# Side-chain changes in a nanobody against a Streptomyces sensor histidine kinase

A glutamate stands out at this site: it projects from a loop beside a stretch of β-strands, where a tyrosine, a tryptophan and an arginine of the starting nanobody all meet it. It belongs to our target, a sensor histidine kinase from Streptomyces.

Target sequence: MDGGRVRGHAAVPVELDLRLPSERVPERLEVAAYYVTSECLTNAAKHAHARVVQVAARVRDDVLELTVRDDGVGGADPGRGSGLIGLIDRVEAIGGKLAVGSPPGEGTTVDVRLPLAGSSPGL

Starting binder sequence: EVQLVESGGGVVQPGGSLRLSCVASRIDISESIMAWYRQTPGNQRDWLATISSLGVTFYADSVKGRFTVSRDNAKNTVYLQMNSLRPEDTALYYCRDTVYDYWGQGTLVTVSS

Folding the sequences together gives this model.
């Protein structure tokens, strides 16, 4: 994950906690992580009225794990937010999983798990 | 059928500590985003802390530095370590699976002289 910072008139501060191995993460997983982070930052800036976004990423048990949380208004619904539907589709297309916890008034947390082996153990 | 059961509440003096547990049954919380709340009579439930499936933690300002949320996925359990307790922390404490919207029934914490 390279540039999780959103630039603009109402940019929200981003706190990063990246604990990735020195080994290279496959490019397709980096692209997926970028899209998840970018969409979450956009939502935090435009819809959540968040004051901070926190991004954490690490590799554990051959899974790239990504968490993005904002402290905004919550209430995000993957079934009604077209941006989140697109992220779910992208994550699932590469064998990953995405979970959203977004109780109203309590911010939004997005967890993503991307298997490093992807579609095959030999990868 | 799905249950979240909190335990570890009790009576403690100001400045004391308690550790709450939330054990899930009939649902695997290892990939879920779990949170703790508290409620005093006549008020809405207040969010206190969230722990992601990664173990990444987030806290409300009112408890930051005093409370620590953690998880043990092998035991299907989330914990809330509460230190430096104050009378204002007296409340019913709940855990919640925020992905599937399950709540526990709560465990009472009383902080009194």
């Amino acid at each position: 994950m390279d540039g999780g910072r959103v630039r603009g008139h109402a940019a929200v501060p981003v706190e990063l906690d990246l604990r990735l191995p020195s080994e290279r993460v496959p490019e397709r997983l980096e692209v997926a992580a970028y899209y998840v982070t970018s969409e979450c930052l956009t939502n935090a800036a435009k819809h959540a009225h968040a004051r901070v976004v926190q991004v954490a990423a690490r590799v554990r048990d051959d899974v790239l794990e990504l968490t993005v949380r904002d402290d905004g208004v919550g209430g995000a619904d993957p079934g009604r937010g077209s941006g989140l539907i697109g992220l779910i589709d992208r994550v699932e297309a590469i064998g990953g999983k995405l979970a959203v916890g977004s109780p109203p008034g309590e911010g939004t947390t997005v967890d993503v798990r991307l298997p490093l082996a992807g579609s095959s153990p030999g990868l | 059928e799905v249950q979240l059961v909190e335990s570890g509440g009790g009576v403690v003096q100001p400045g004391g500590s308690l550790r709450l547990s939330c054990v899930a049954s009939r649902i695997d919380i290892s990939e879920s985003i779990m949170a703790w709340y508290r409620q005093t009579p006549g008020n809405q439930r207040d969010w206190l802390a969230t722990i992601s499936s990664l173990g990444v933690t987030f806290y409300a300002d009112s408890v930051k530095g005093r409370f620590t949320v953690s998880r043990d996925n092998a035991k299907n359990t989330v914990y809330l370590q509460m230190n430096s307790l104050r009378p204002e922390d007296t409340a019913l404490y709940y855990c919640r699976d925020t992905v599937y919207d399950y709540w526990g029934q709560g465990t009472l914490v009383t902080v009194s002289s």

Every structure here is predicted, and every binding outcome is computed from those structures rather than measured. Residues are numbered sequentially along each chain, not by an antibody scheme. Each mutant is compared with the baseline, meaning the best design so far.

## L54R

The L54R form of the binder is predicted to grip the target far less tightly. In the baseline, Leu54 of CDR2 rests against the target's Glu65, Leu66 and Thr67 and makes a backbone hydrogen bond to its Arg58. The mutant cannot be placed reliably, so we can only infer that a positive charge is unwelcome near that arginine. Leu54 stays.

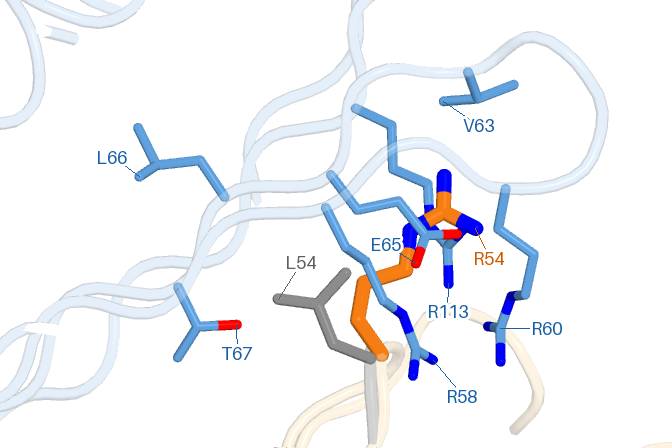
L54R laid onto the earlier design's pose, with the old side chain gray, the new one orange and target residues, including Arg58, Glu65 and Thr67, blue. Here and below, any dashes link polar atoms that lie close in one sampled model; the discussion ignores those that don't recur across predictions.

## V99N

Here is the computed call for V99N: binding is down. Val99 in CDR3 sits against target Ala99, whereas asparagine only grazes that residue and the neighboring Val100 and Gly101. Binder Ser52 also trades target Thr67 for Asp111. A polar amide probably suits this nonpolar spot poorly, and the baseline stands.

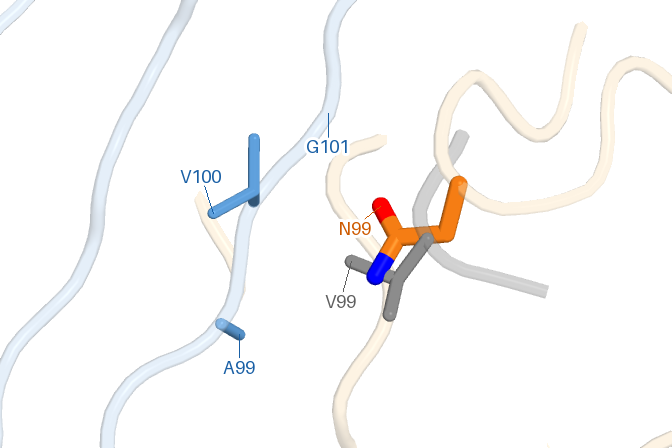
V99N beside target Ala99, Val100 and Gly101.

## L54W

Applied to the baseline, L54W is predicted to favor binding. Tryptophan keeps leucine's contacts with target Glu65, Leu66 and Thr67, spreads onto Ala56, Ala57 and Arg58, and hydrogen-bonds to Thr67. Its broad ring seems well suited to lying across neighboring strands. L54W is carried forward.

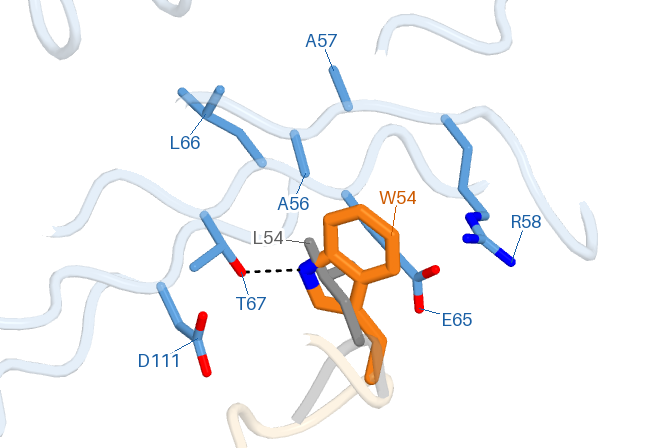
L54W with target Ala56 to Arg58, Glu65 to Thr67, and Asp111.

## F58L

The expectation is that F58L weakens binding. Phe58 in CDR2 lies against target Gln54 and Arg69. Leucine touches both, and Thr67 too, but binder Tyr37 loses its hydrogen bond to target Glu106. An aromatic face may be the better partner for arginine's flat, charged tip. The baseline keeps Phe58.

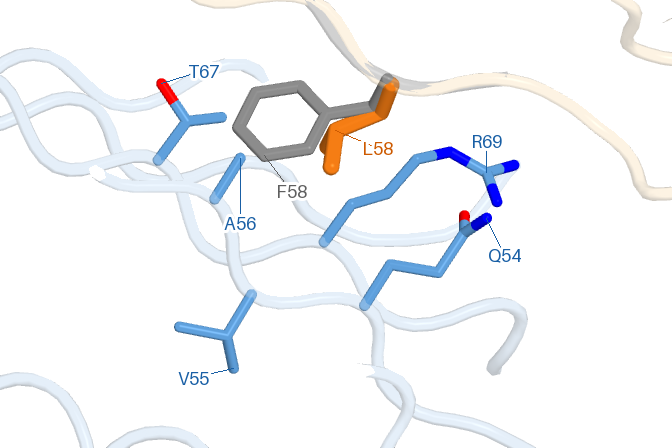
F58L near target Gln54, Thr67 and Arg69, with the old binder laid onto the new pose.

## I33R

What I33R produces in the model is much weaker binding. Ile33 in CDR1 nestles among target Ala99, Val100, Thr109 and Asp111, while the mutant yields no trustworthy arrangement. Despite the nearby aspartate, arginine is probably too long and polar for this spot. The change is dropped.

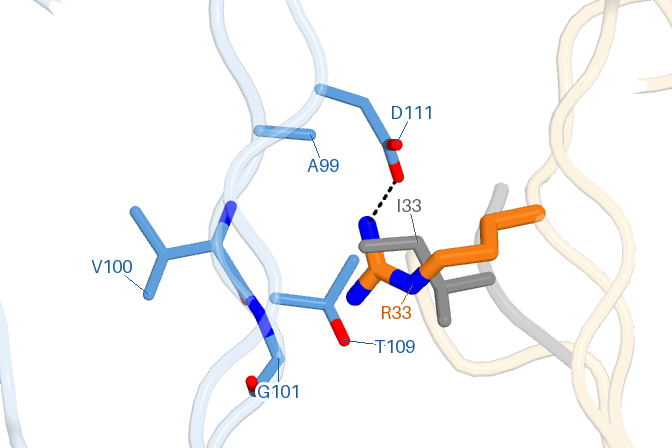
I33R among target Ala99, Val100, Thr109 and Asp111.

## S52D

S52D leaves the binder's predicted hold on the target far looser. Ser52 in CDR2 touches target Thr67 and hydrogen-bonds to it; with aspartate, the binder's placement becomes uncertain. Extra bulk and repulsion from target Asp111 are plausible causes. Ser52 is retained.

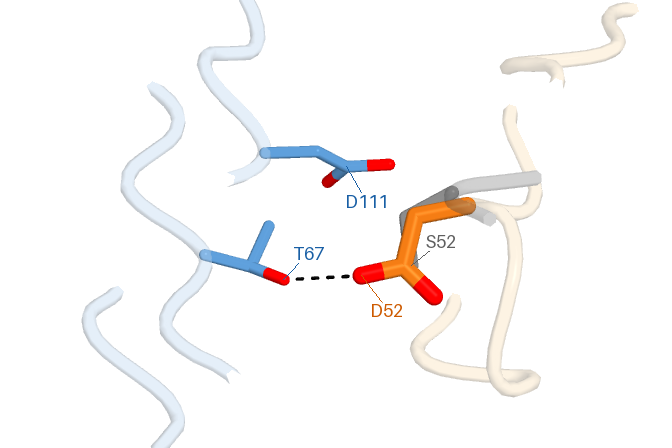
S52D beside target Thr67 and Asp111.

## E31D

The E31D form is predicted to grip the target more tightly. This CDR1 position forms a salt bridge with target Lys97 both before and after, so the contacts do not explain the gain. E31D joins L54W in the baseline.

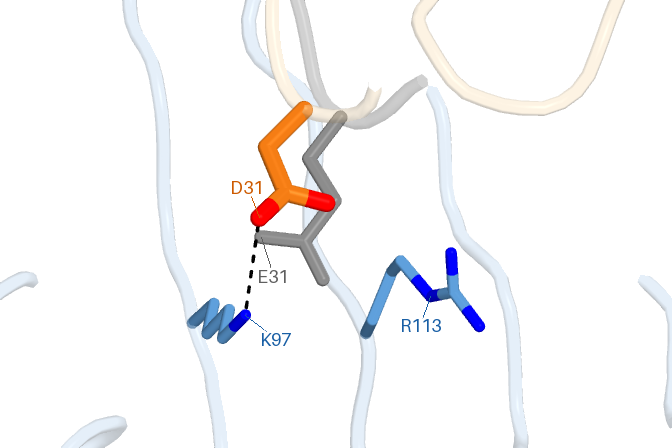
E31D with target Lys97 and Arg113.

## W54V

For W54V, computed binding is sharply down. Valine gives up most of tryptophan's broad footprint, along with hydrogen bonds to target Thr67 and Asp111. It touches target Glu65 and Arg113 and makes backbone hydrogen bonds to Arg58 and Arg60. A new salt bridge from binder Asp31 to target Arg113 apparently cannot replace the lost coverage. Trp54 stays.

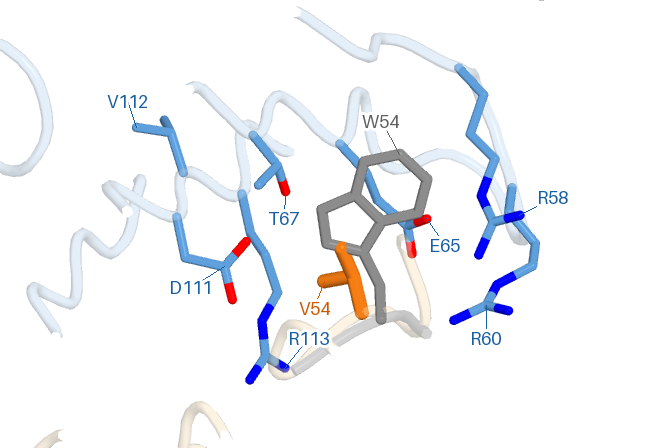
W54V among target Arg58, Arg60, Glu65, Thr67 and Arg113.

## R96S

Applied to the baseline, R96S disfavors binding in the model. Arg96 in CDR3 leans on target Pro103 and forms a salt bridge with Glu106. Serine, probably too short to reach, makes no lasting contact. Target Glu106 also loses its hydrogen bond with binder Tyr37 and its contact with binder Trp47, although binder Thr98 now touches target Gly101. The baseline is unchanged.

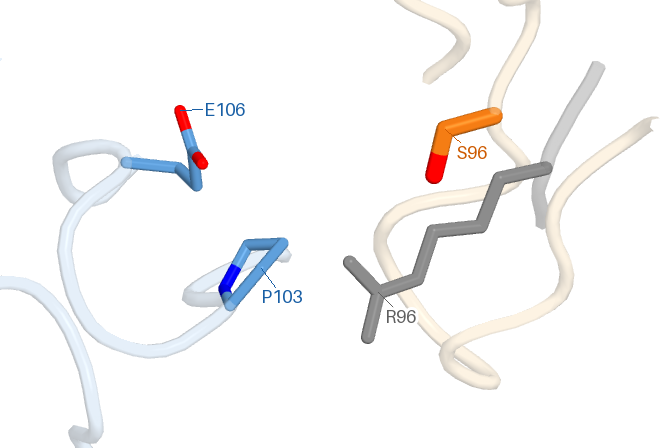
R96S beside target Pro103 and Glu106.

## T98S

The prediction is that T98S strengthens binding. Serine preserves this CDR3 position's contact with target Pro103 and adds a hydrogen bond to Glu106. Removing threonine's methyl group may let the hydroxyl turn toward the carboxylate. The baseline now carries E31D/L54W/T98S.

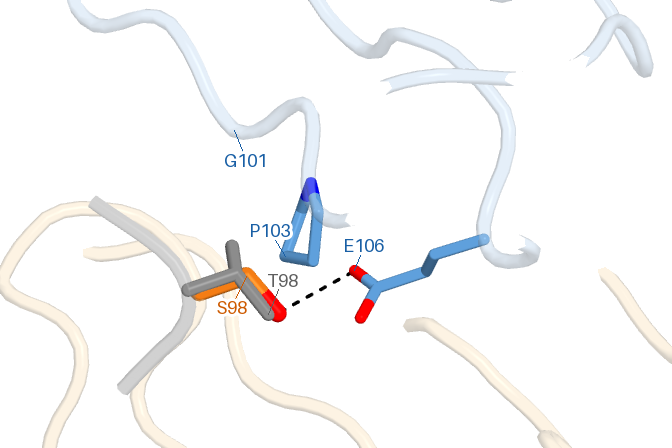
T98S with target Gly101, Pro103 and Glu106.

## W54F

What W54F produces is essentially unaltered predicted binding. Phenylalanine keeps target Glu65 and Leu66, makes a backbone hydrogen bond to Arg58, and exchanges Ala56, Ala57 and Thr67 for Asp111, Val112 and Arg113. Binder Asp31 and Asp61 gain salt bridges to target Arg113 and Arg51, respectively. Another aromatic ring can apparently serve through different contacts, but the baseline keeps Trp54.

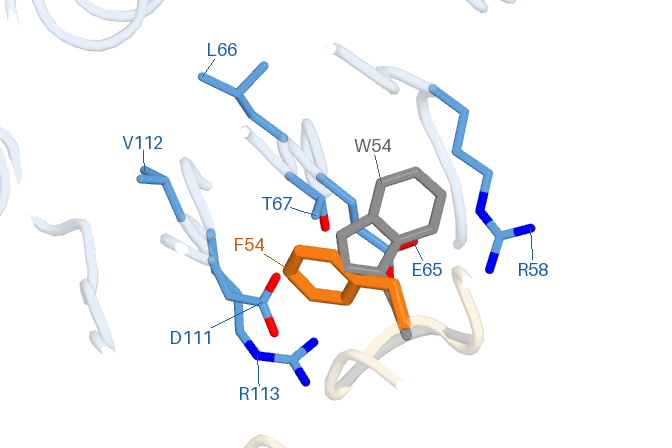
W54F among target Arg58, Glu65, Leu66 and Asp111 to Arg113.

## S98L

S98L leaves the modelled hold on the target looser. Leucine still meets target Pro103 but has no hydroxyl to offer Glu106. That loss seems to outweigh gains elsewhere, including a restored salt bridge between binder Arg96 and the same glutamate. Ser98 remains.

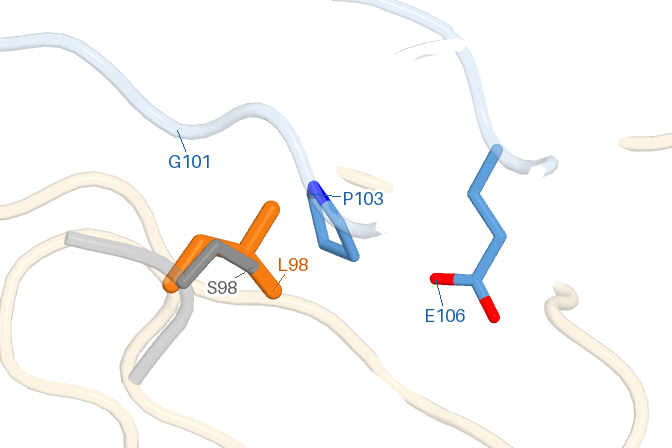
S98L with target Gly101, Pro103 and Glu106.

## T50R

The T50R form is expected to grip the target far less tightly. Thr50 in CDR2 hydrogen-bonds to target Glu106. Arginine bonds instead to that residue's backbone and to target Thr109, bringing its charge close to target Arg69. Binder Trp47 loses contact with Arg69, and binder Ser98 loses its bond to Glu106. The bulky, charged tip may be unsettling its neighbors. Thr50 stays.

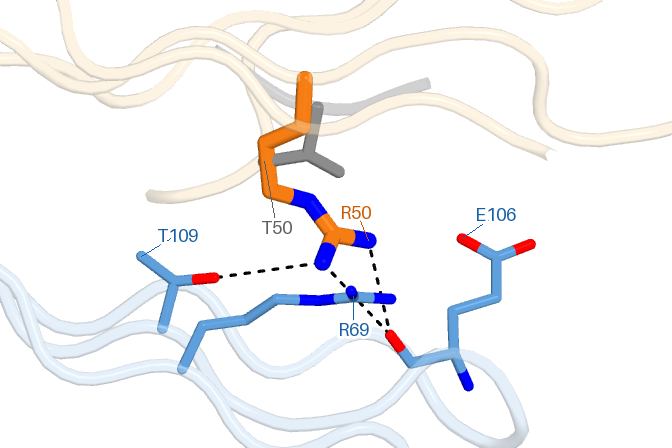
T50R beside target Arg69, Glu106 and Thr109.

## T50K

Here is the computed call for T50K: binding is about flat. Like arginine, lysine approaches target Arg69 and bonds to Thr109 and the Glu106 backbone, so charge repulsion alone cannot explain T50R. Lysine, however, also lies against target Glu106, forms a salt bridge with it and spares the surrounding contacts, which may offset the repulsion. The baseline keeps threonine.

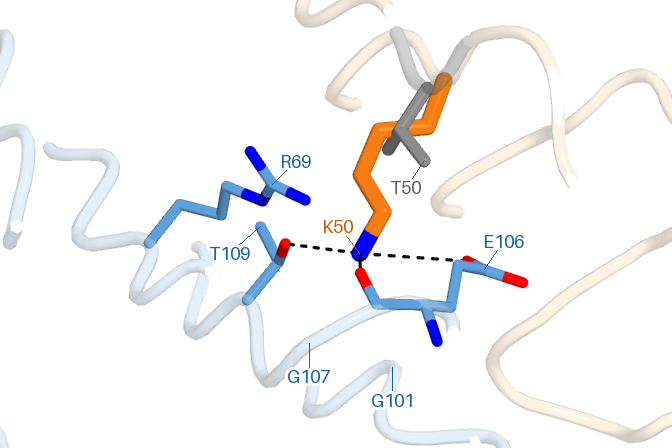
T50K beside target Arg69, Glu106 and Thr109.

## A35S

Applied to the baseline, A35S is roughly neutral for predicted binding. Ala35 in CDR1 only brushes target Glu106, whereas serine hydrogen-bonds to it. Perhaps a glutamate already well supplied with partners gains little from another. The change is not carried forward.

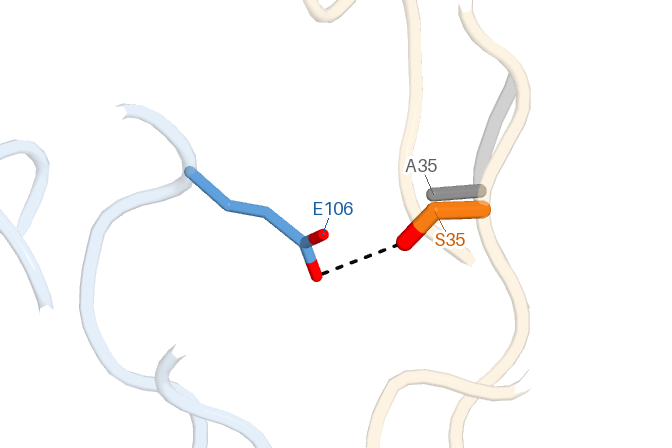
A35S next to target Glu106.

## R96S alongside Ser98

The prediction is that R96S greatly weakens binding in this baseline. Here binder Arg96 only rests on target Pro103, and serine again finds no steady partner. Binder Tyr37 and Ser98 lose their hydrogen bonds to target Glu106, as does binder Ser52 to target Thr67. This suggests that the arginine supports the wider interface even without its salt bridge. Arg96 is kept.

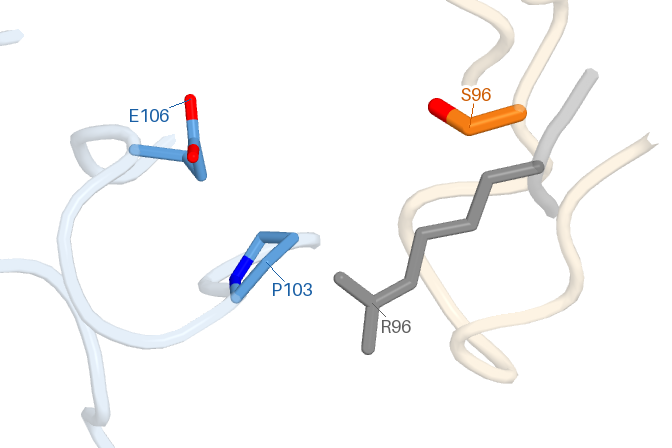
R96S with target Pro103 and Glu106.

## The E31D/L54W/T98S design

The best design overall is E31D/L54W/T98S. It is predicted to bind far better than the starting nanobody, and its interface is modelled with confidence.

Final binder sequence: EVQLVESGGGVVQPGGSLRLSCVASRIDISDSIMAWYRQTPGNQRDWLATISSWGVTFYADSVKGRFTVSRDNAKNTVYLQMNSLRPEDTALYYCRDSVYDYWGQGTLVTVSS

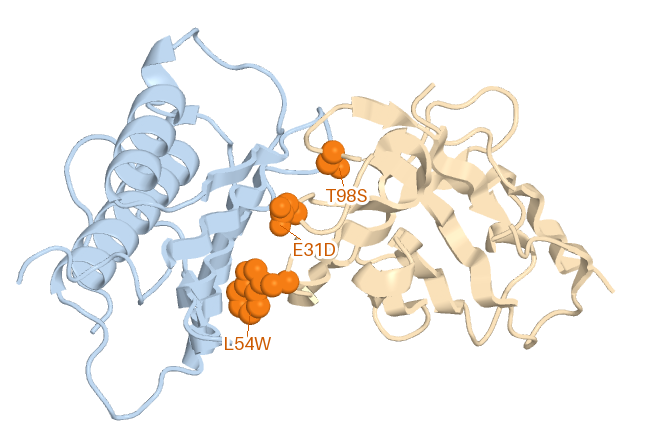
The whole final complex, with the target pale blue, the binder pale orange and the side chains changed by E31D/L54W/T98S as orange spheres.

## What this target wants from a binder

Over the target's strands, the predictions favor broad nonpolar coverage. Binder position 54 does best with an aromatic ring, either tryptophan or phenylalanine, supported by Ile33, Val56 and Phe58. Among these, the small hydroxyls of binder Ser52 and Ser53 bond to target Thr67 and Asp111.

At the target's loop, the predictions favor hydrogen bonds to Glu106 from binder Tyr37, Thr50 and Ser98, with Trp47 alongside and Arg96 against target Pro103. Lysine at binder position 50 or serine at 35 is tolerated without clear benefit. Aspartate is preferred to glutamate at 31, for reasons the contacts leave open.

The predictions argue against arginine at binder positions 33, 50 and 54, aspartate at 52, asparagine at 99 and leucine at 58 or 98. They also disfavor shrinking position 54 to valine or 96 to serine. A new contact is no guarantee of better predicted binding, so weigh each change by what it disturbs as well as what it adds.